# Designing a minibinder against a NUMOD4 domain-containing protein

The target is a NUMOD4 domain-containing protein from Saprospirales.

Target sequence: METNTTKSFWNECWAKVTTRVPTKQKDYYFSDYGRVKSIDKVTEKEQFLKGSKTIQGFMLLNLRLEGDSTQGSYIHKLVAEEFCKKENDAQKFVVHIDQDNLNNHYQNLKWMTQREMTDFQIKNGVYDPKNRKPSPLNKMNPTRVLSLKKRLKEGKTKKQILAKNFKITMAQLRKIEKGIDWGYITLEDDDNKNSSS

Starting binder: QEDLITAVYRYQMEQLNEEFEEVQEELEEAESSGGRKRGYDSDFRLDRLEFELNQLLREMQELYREYRAYQREKRRQ

The predicted pose of the binder on its target:
């Protein structure tokens, strides 16, 4: 029951999608059942939307904004932010209770901390270290890129040694340093948090 | 030895790394294909992939912060 283009549920509640700047031609709405629709600003024509499925299996809604920019929003986060109550501010993740990432009904969504999500995964058998695909030893990944960028910023180790330690070529290292590769990985989001004493 | 919670954090980080790599590979494929030969519209494909990469990065950074906080708390007892 992910999308119903012609039917309304008796107690379905709708909220408007908030955008950083106005949308061009349509307003967008989402419901506590996890449905999404647009309404044309001029004709008032209603159209139900399915969204796009992400690699993680979540449904994503993309919108065209004024100035030809776009905005993406996870449908489950939209629903949870409007229709699900947090117990505390540390609960930053939205989990699908039935483990069906397409079921965005508000009763299937729960705010959790990272630790609560970890406990949930353990309890429900989602964690399975024996069935993981191992990462290729020589392939760069975001964690290794963060480490490499930190080492490059420190400037205490020769770049040739860093390339050897990370098992990449000097050409690959230079591309990462210049932001040509992995430019989306920034150190600013890796700042420290207040530590307990 | 490594406790269960630490092992699960590392497992979660490895999952996010793998998902990030899959999205990155798809983005590289989309960019290298040079666009479409037909009028078919993929208006949101690149936007979706960039959004997914950014979200995965933020999740990794949050997971890393929580891991470090857990390690500090464990040392404190």
């Amino acid at each position: 029951m992910e999308t119903n283009t012609t039917k309304s549920f008796w107690n379905e509640c709708w909220a408007k999608v908030t955008t950083r700047v106005p949308t061009k031609q349509k307003d967008y709405y989402f419901s506590d059942y996890g449905r999404v629709k647009s309404i044309d600003k001029v004709t008032e024509k209603e159209q139900f939307l399915k969204g796009s499925k992400t690699i993680q299996g979540f449904m994503l809604l993309n919108l065209r904004l004024e100035g030809d920019s776009t905005q993406g929003s996870y449908i489950h986060k939209l629903v949870a932010e409007e229709f699900c109550k947090k117990e505390n501010d540390a609960q930053k993740f939205v989990v699908h209770i039935d483990q069906d990432n397409l079921n965005n009904h508000y009763q299937n969504l729960k705010w959790m901390t990272q630790r609560e999500m970890t406990d949930f995964q353990i309890k429900n058998g989602v964690y399975d270290p024996k069935n993981r695909k191992p990462s290729p030893l020589n392939k760069m990944n975001p964690t290794r890129v963060l480490s490499l960028k930190k080492r490059l910023k420190e400037g205490k180790t020769k770049k040739q040694i860093l390339a050897k330690n990370f098992k990449i070529t000097m050409a690959q290292l230079r591309k990462i340093e210049k932001g040509i590769d992995w430019g989306y990985i920034t150190l600013e989001d890796d700042d420290n948090k207040n530590s307990s004493s | 030895q490594e406790d269960l919670i630490t092992a699960v954090y590392r497992y979660q980080m490895e999952q996010l790394n793998e998902e990030f790599e899959e999205v990155q590979e798809e983005l590289e494929e989309a960019e290298s294909s040079g666009g479409r030969k037909r009028g078919y519209d993929s208006d949101f494909r690149l936007d979706r992939l960039e959004f997914e990469l950014n979200q995965l990065l933020r999740e990794m950074q949050e997971l890393y912060r929580e891991y470090r906080a857990y390690q500090r708390e464990k040392r404190r007892q």

All structures and changes in binding described here are computed predictions, not laboratory measurements.

## Around the target's Ile55–Gln56 loop

The first candidate introduces E50D/E52V/L57Q into the starting binder, the initial template. Binder Glu50 has no stable partner, Glu52 touches target Thr54 and hydrogen-bonds to the Ile55 backbone, and Leu57 lies against target Tyr184 and Ile185. Predicted binding deteriorates sharply. Val52 keeps only the Thr54 contact, Gln57 disengages, and the binder shifts. Valine's side chain cannot form hydrogen bonds, which may contribute, as may the lost leucine contacts.

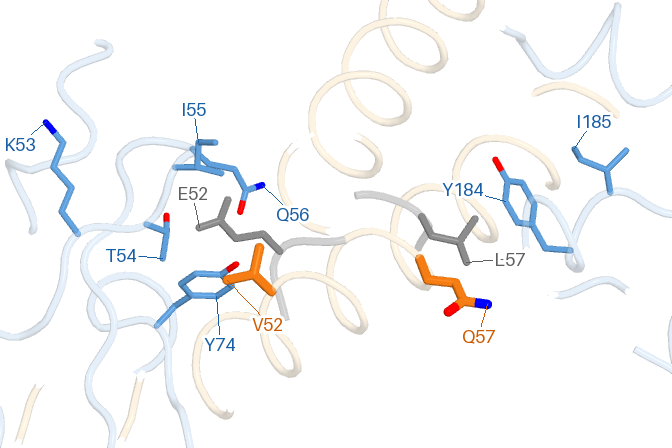
E52V/L57Q near target Thr54, Ile55, Tyr184 and Ile185, with old side chains in gray, new ones in orange and target residues in blue. Throughout, dashed lines are the polar contacts of just the one model drawn; a bond that most other predictions lack is treated as absent in the text.

Q12D/L56E/R65H replaces Gln12, hydrogen-bonded to target Gln114, Thr118 and Gln121; Leu56, against target Gln56; and Arg65, paired with target Asp189 and Asp191. With these mutations, the binder is expected to bind much more loosely. It cannot be placed reliably, so no new contacts explain the loss.

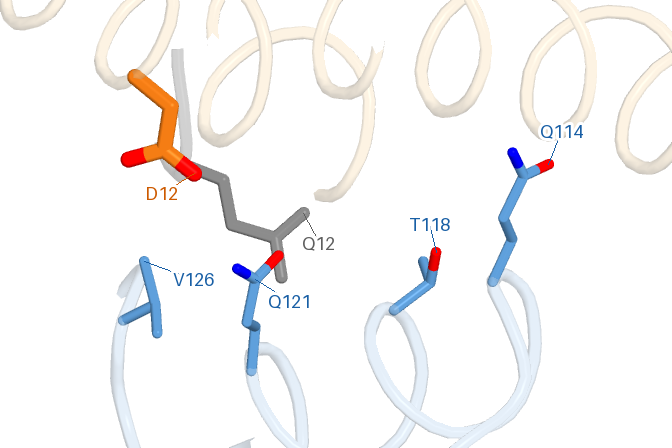
Q12D with target Gln114, Thr118 and Gln121.

In L16I/E19N/D47L, the original Leu16 grazes target Gln56, while Glu19 and Asp47 hydrogen-bond to target Gln56 and Thr70, respectively. The candidate is predicted to grip less firmly than the template. Asn19 and Leu47 still touch those partners, but both hydrogen bonds disappear. The bond to Thr70 may be one that a nonpolar contact cannot replace.

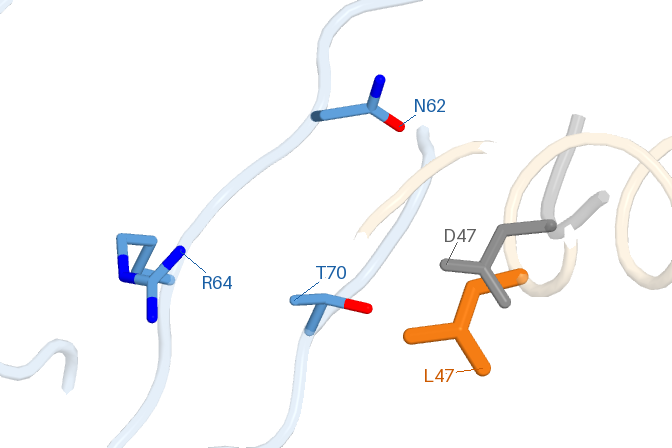
D47L with target Asn62, Arg64 and Thr70.

E52Q/L63V alters Glu52, bonded to the target's Ile55 backbone, and Leu63, which rests on target Gln114. Modelled binding deteriorates greatly. The binder shifts, Gln52 leaves the loop for target Leu60, and the shorter Val63 hardly reaches Gln114. Glutamine matches glutamate in size, so the carboxylate itself may be what holds the loop.

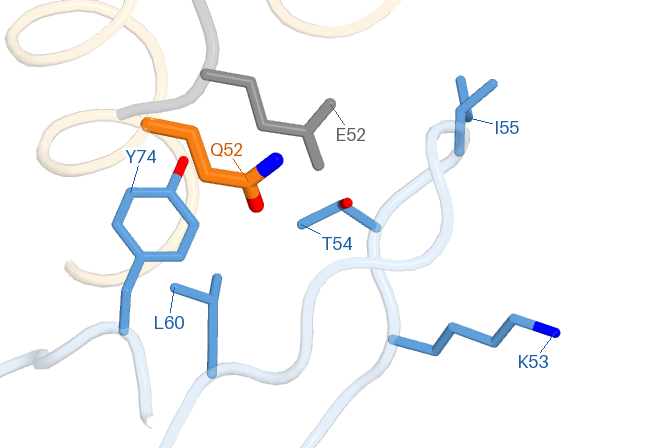
E52Q with target Thr54, Ile55 and Leu60.

## The target's strands at Ser52, Asn62 and Arg64

E19D/R48E/E66D changes Glu19, hydrogen-bonded to target Gln56; Arg48, against target Leu60; and Glu66, against target Gln114. The binder is now predicted to bind more tightly, and this candidate becomes the template. Glu48 retains Leu60, reaches target Asn62 and hydrogen-bonds to target Ser52. Both aspartates keep their neighbors, although Asp19 loses its hydrogen bond. A carboxylate is a good acceptor for a serine hydroxyl, which may explain the gain, but Glu48 is not tested alone.

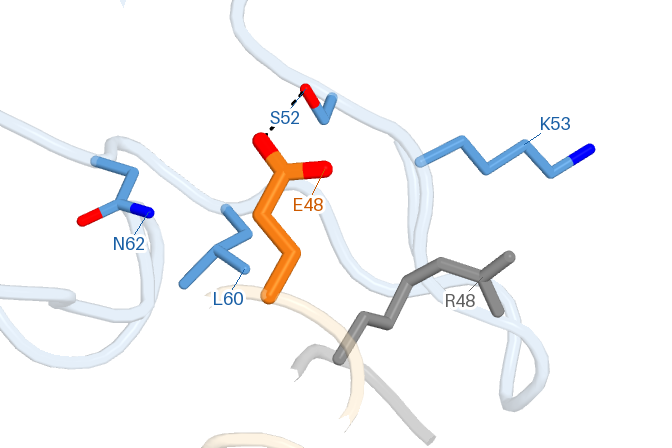
R48E with target Ser52, Leu60 and Asn62.

Next comes E14R/E52D/L63K. In the template, Glu14 forms a salt bridge with target Arg132, Glu52 bonds to the backbone of target Ile55 and Gln56, and Leu63 touches target Gln114. The mutations yield a binder with a weaker predicted grip. Its position shifts, Arg14 forfeits the salt bridge, and Asp52 keeps the bond to Ile55 but not to Gln56. Charge reversal and shorter reach probably outweigh a new hydrogen bond from Lys63 to Gln114.

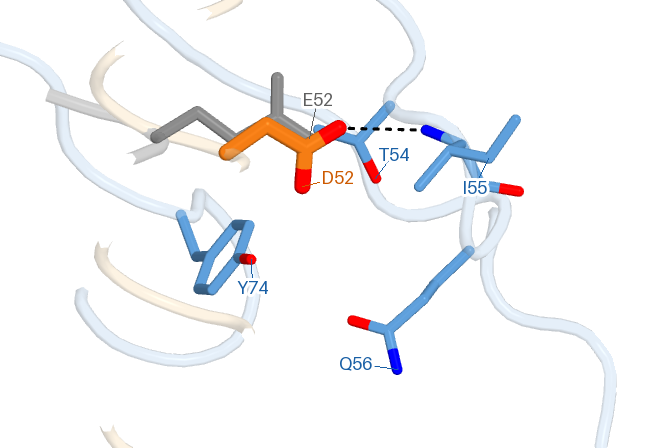
E52D with target Thr54, Ile55 and Gln56.

I5T/E22L/Y40R replaces Ile5 and Tyr40, which brush target Arg115 and Arg64, respectively, and Glu22, which meets target Ile55. Computed binding improves, and all three mutations are carried forward. Thr5 and Arg40 make only glancing contacts, and Leu22 stays on Ile55. Elsewhere, binder Asp66 and Glu73 gain salt bridges to target Arg115. These may help, but the contacts of the mutated residues do not explain the result.

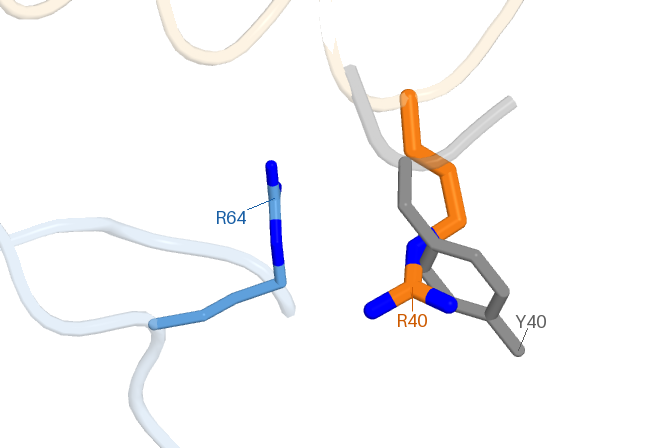
Y40R with target Arg64.

E48K/E52A exchanges the glutamates that hydrogen-bond to target Ser52 and to the target's Ile55–Gln56 backbone. With this pair in place, the binder is expected to bind far more loosely. No dependable arrangement of the complex emerges. Losing both carboxylates is a plausible cause, though there are no contacts to confirm it.

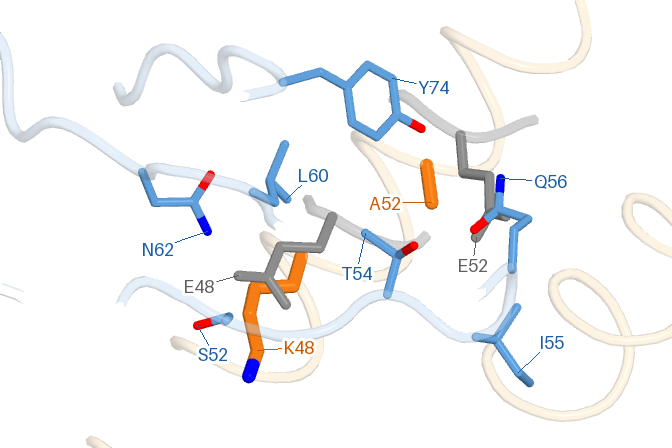
E48K/E52A with target Ser52, Ile55, Gln56 and Leu60.

Y11N/E48Q alters Tyr11, which lies on target Tyr127, and Glu48, the partner of target Ser52. The resulting binder is predicted to grip much less firmly than the template. Gln48 hydrogen-bonds to target Asn62 instead of Ser52, and binder Glu52 loses its bond to target Gln56. Asn11 still meets Tyr127, but offers less nonpolar surface. Either mutation could be responsible.

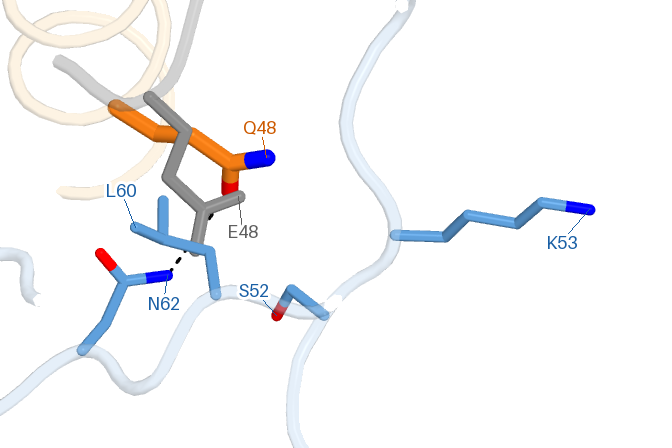
E48Q with target Ser52, Leu60 and Asn62.

## The binder's second helix across target Leu60 and Tyr74

E50R/E59Q changes Glu50, which has no lasting target contact, and Glu59, which skims target Gln56 and Phe93. Predicted binding improves, making this candidate the template. Gln59 hydrogen-bonds to Gln56, while Arg50 remains unpaired. An amide can both donate and accept hydrogen bonds and may suit this site, although the binder's reduced negative charge could also matter.

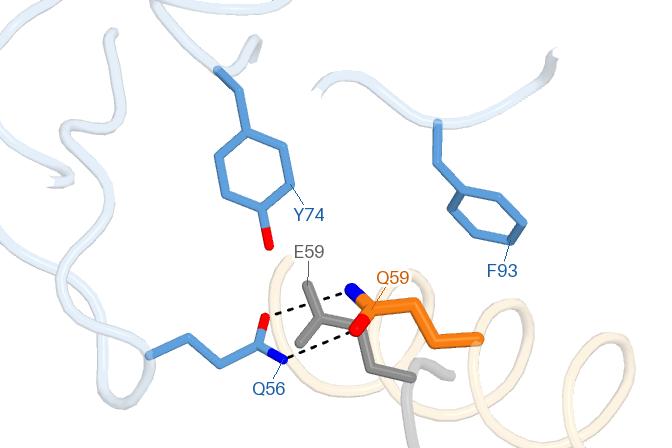
E59Q with target Gln56, Tyr74 and Phe93.

In S33A/F51V/L63V, the original Ser33 has no steady partner, Phe51 spans target Leu60, Gly72, Ser73 and Tyr74, and Leu63 meets target Gln114. Once mutated, the binder is modelled as binding more loosely. Val63 retains Gln114, but Val51 reaches only Leu60 and Tyr74, and binder Asp66 loses its salt bridge to target Arg115. Valine is probably too small to cover the surface beneath the ring.

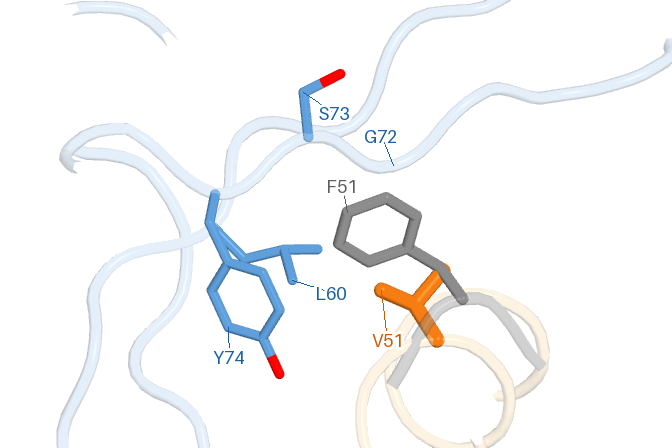
F51V with target Leu60, Gly72, Ser73 and Tyr74.

E14V/R40A/E48H replaces Glu14, paired with target Arg132; Arg40, linked to target Arg64 by a backbone hydrogen bond; and Glu48, bonded to target Ser52. The predicted grip is less firm than the template's. The binder moves, Val14 and Ala40 lose hold, and His48 touches Ser52 without a hydrogen bond. Any of these lost polar interactions could account for the decline.

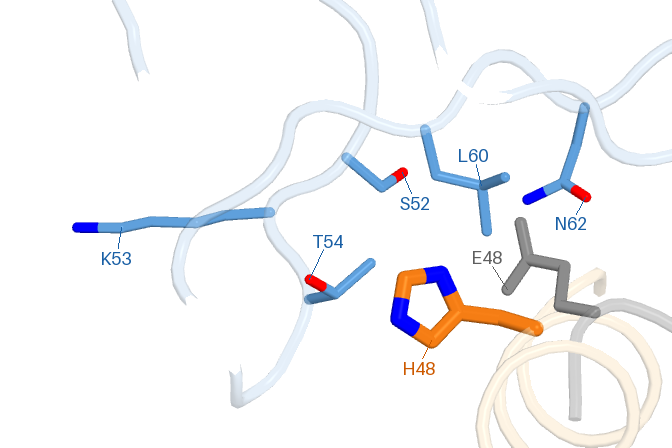
E48H with target Ser52, Leu60 and Asn62.

E21K/E25L/F51L changes two glutamates without stable contacts, along with Phe51, which covers target Leu60 and Gly72 through Tyr74. Computed binding deteriorates. Lys21 only grazes target Asp181, and Leu25 finds no partner. Leu51 gives up Ser73 and Tyr74, and binder Gln59 loses its bond to target Gln56. As with valine, an aliphatic side chain seems a poor substitute for the broad, flat ring.

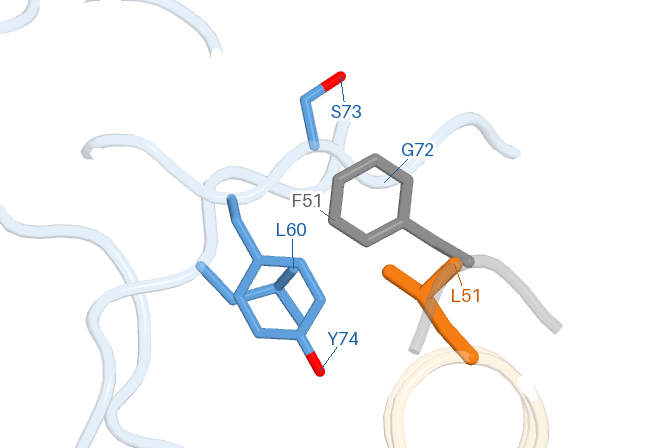
F51L with target Leu60, Gly72, Ser73 and Tyr74.

## The binder's first helix near target Tyr127 and Arg132

Y11L/E26L replaces Tyr11, resting on target Tyr127 and Arg132, and the currently unpaired Glu26. This binder is expected to bind about as before, and the template is unchanged. Leu11 keeps both partners and adds target Pro129, while Leu26 reaches target Ile55. Binder Leu4 and Ala7 lose touch with Tyr127, however, so gains and losses may cancel.

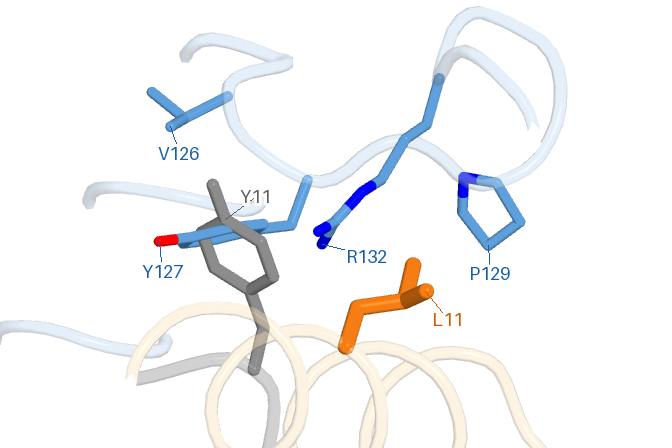
Y11L with target Tyr127, Pro129 and Arg132.

Y9F/E14L/D19E alters Tyr9, hydrogen-bonded to target Arg115; Glu14, salt-bridged to target Arg132; and Asp19, against target Ile55. It yields a binder predicted to grip far less firmly. The binder shifts, Phe9 disengages, and Leu14 merely brushes target Ser135 and Asn141. Glu19 gains a hydrogen bond to target Gln56 as binder Gln59 loses its own. Removing the hydroxyl at position 9 and the charge at position 14 probably loosens the first helix.

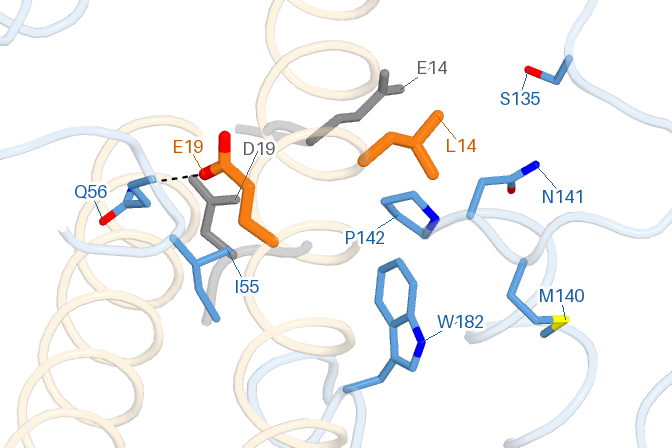
E14L/D19E with target Ile55, Gln56, Ser135 and Asn141.

## The whole interface

The best design is the template produced by the tenth candidate. It combines E19D/R48E/E66D, I5T/E22L/Y40R and E50R/E59Q. Its interface is modelled with confidence, and its predicted binding is far better than that of the starting binder.

Final binder: QEDLTTAVYRYQMEQLNEDFELVQEELEEAESSGGRKRGRDSDFRLDELRFELNQLLRQMQELYRDYRAYQREKRRQ

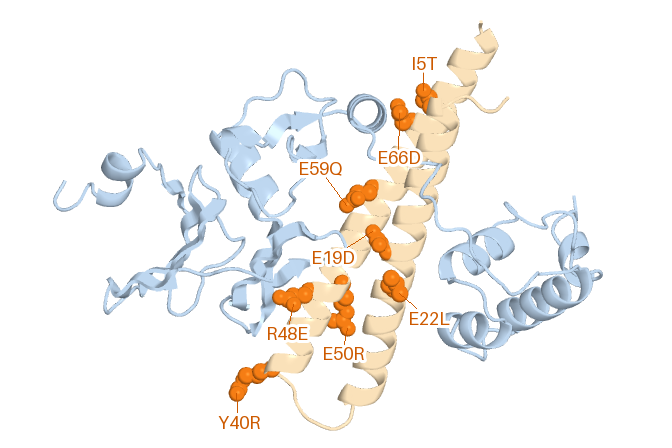
The final complex, with the target in pale blue, the binder in pale orange and side chains that differ from the start as orange spheres.

Because every candidate carries several mutations, preferences at single positions remain inferences. On the binder's second helix, the predictions favor glutamate at 48 for target Ser52, phenylalanine at 51 across target Leu60 and Gly72 through Tyr74, and glutamate at 52 for the target's Ile55 backbone. Glutamine at 59, facing target Gln56, and acidic residues at 66 and 73, facing target Arg115, also accompany better predicted binding.

On the first helix, the predictions favor tyrosine at 9 for target Arg115, glutamine at 12 for target Thr118 and Gln121, and glutamate at 14 for target Arg132. Position 11 appears to accept either tyrosine or leucine against target Tyr127. The changes they disfavor most consistently are replacing the ring at 51 with a smaller aliphatic side chain and giving up glutamate at 14, 48 or 52, even for a close relative such as glutamine at 48 or aspartate at 52.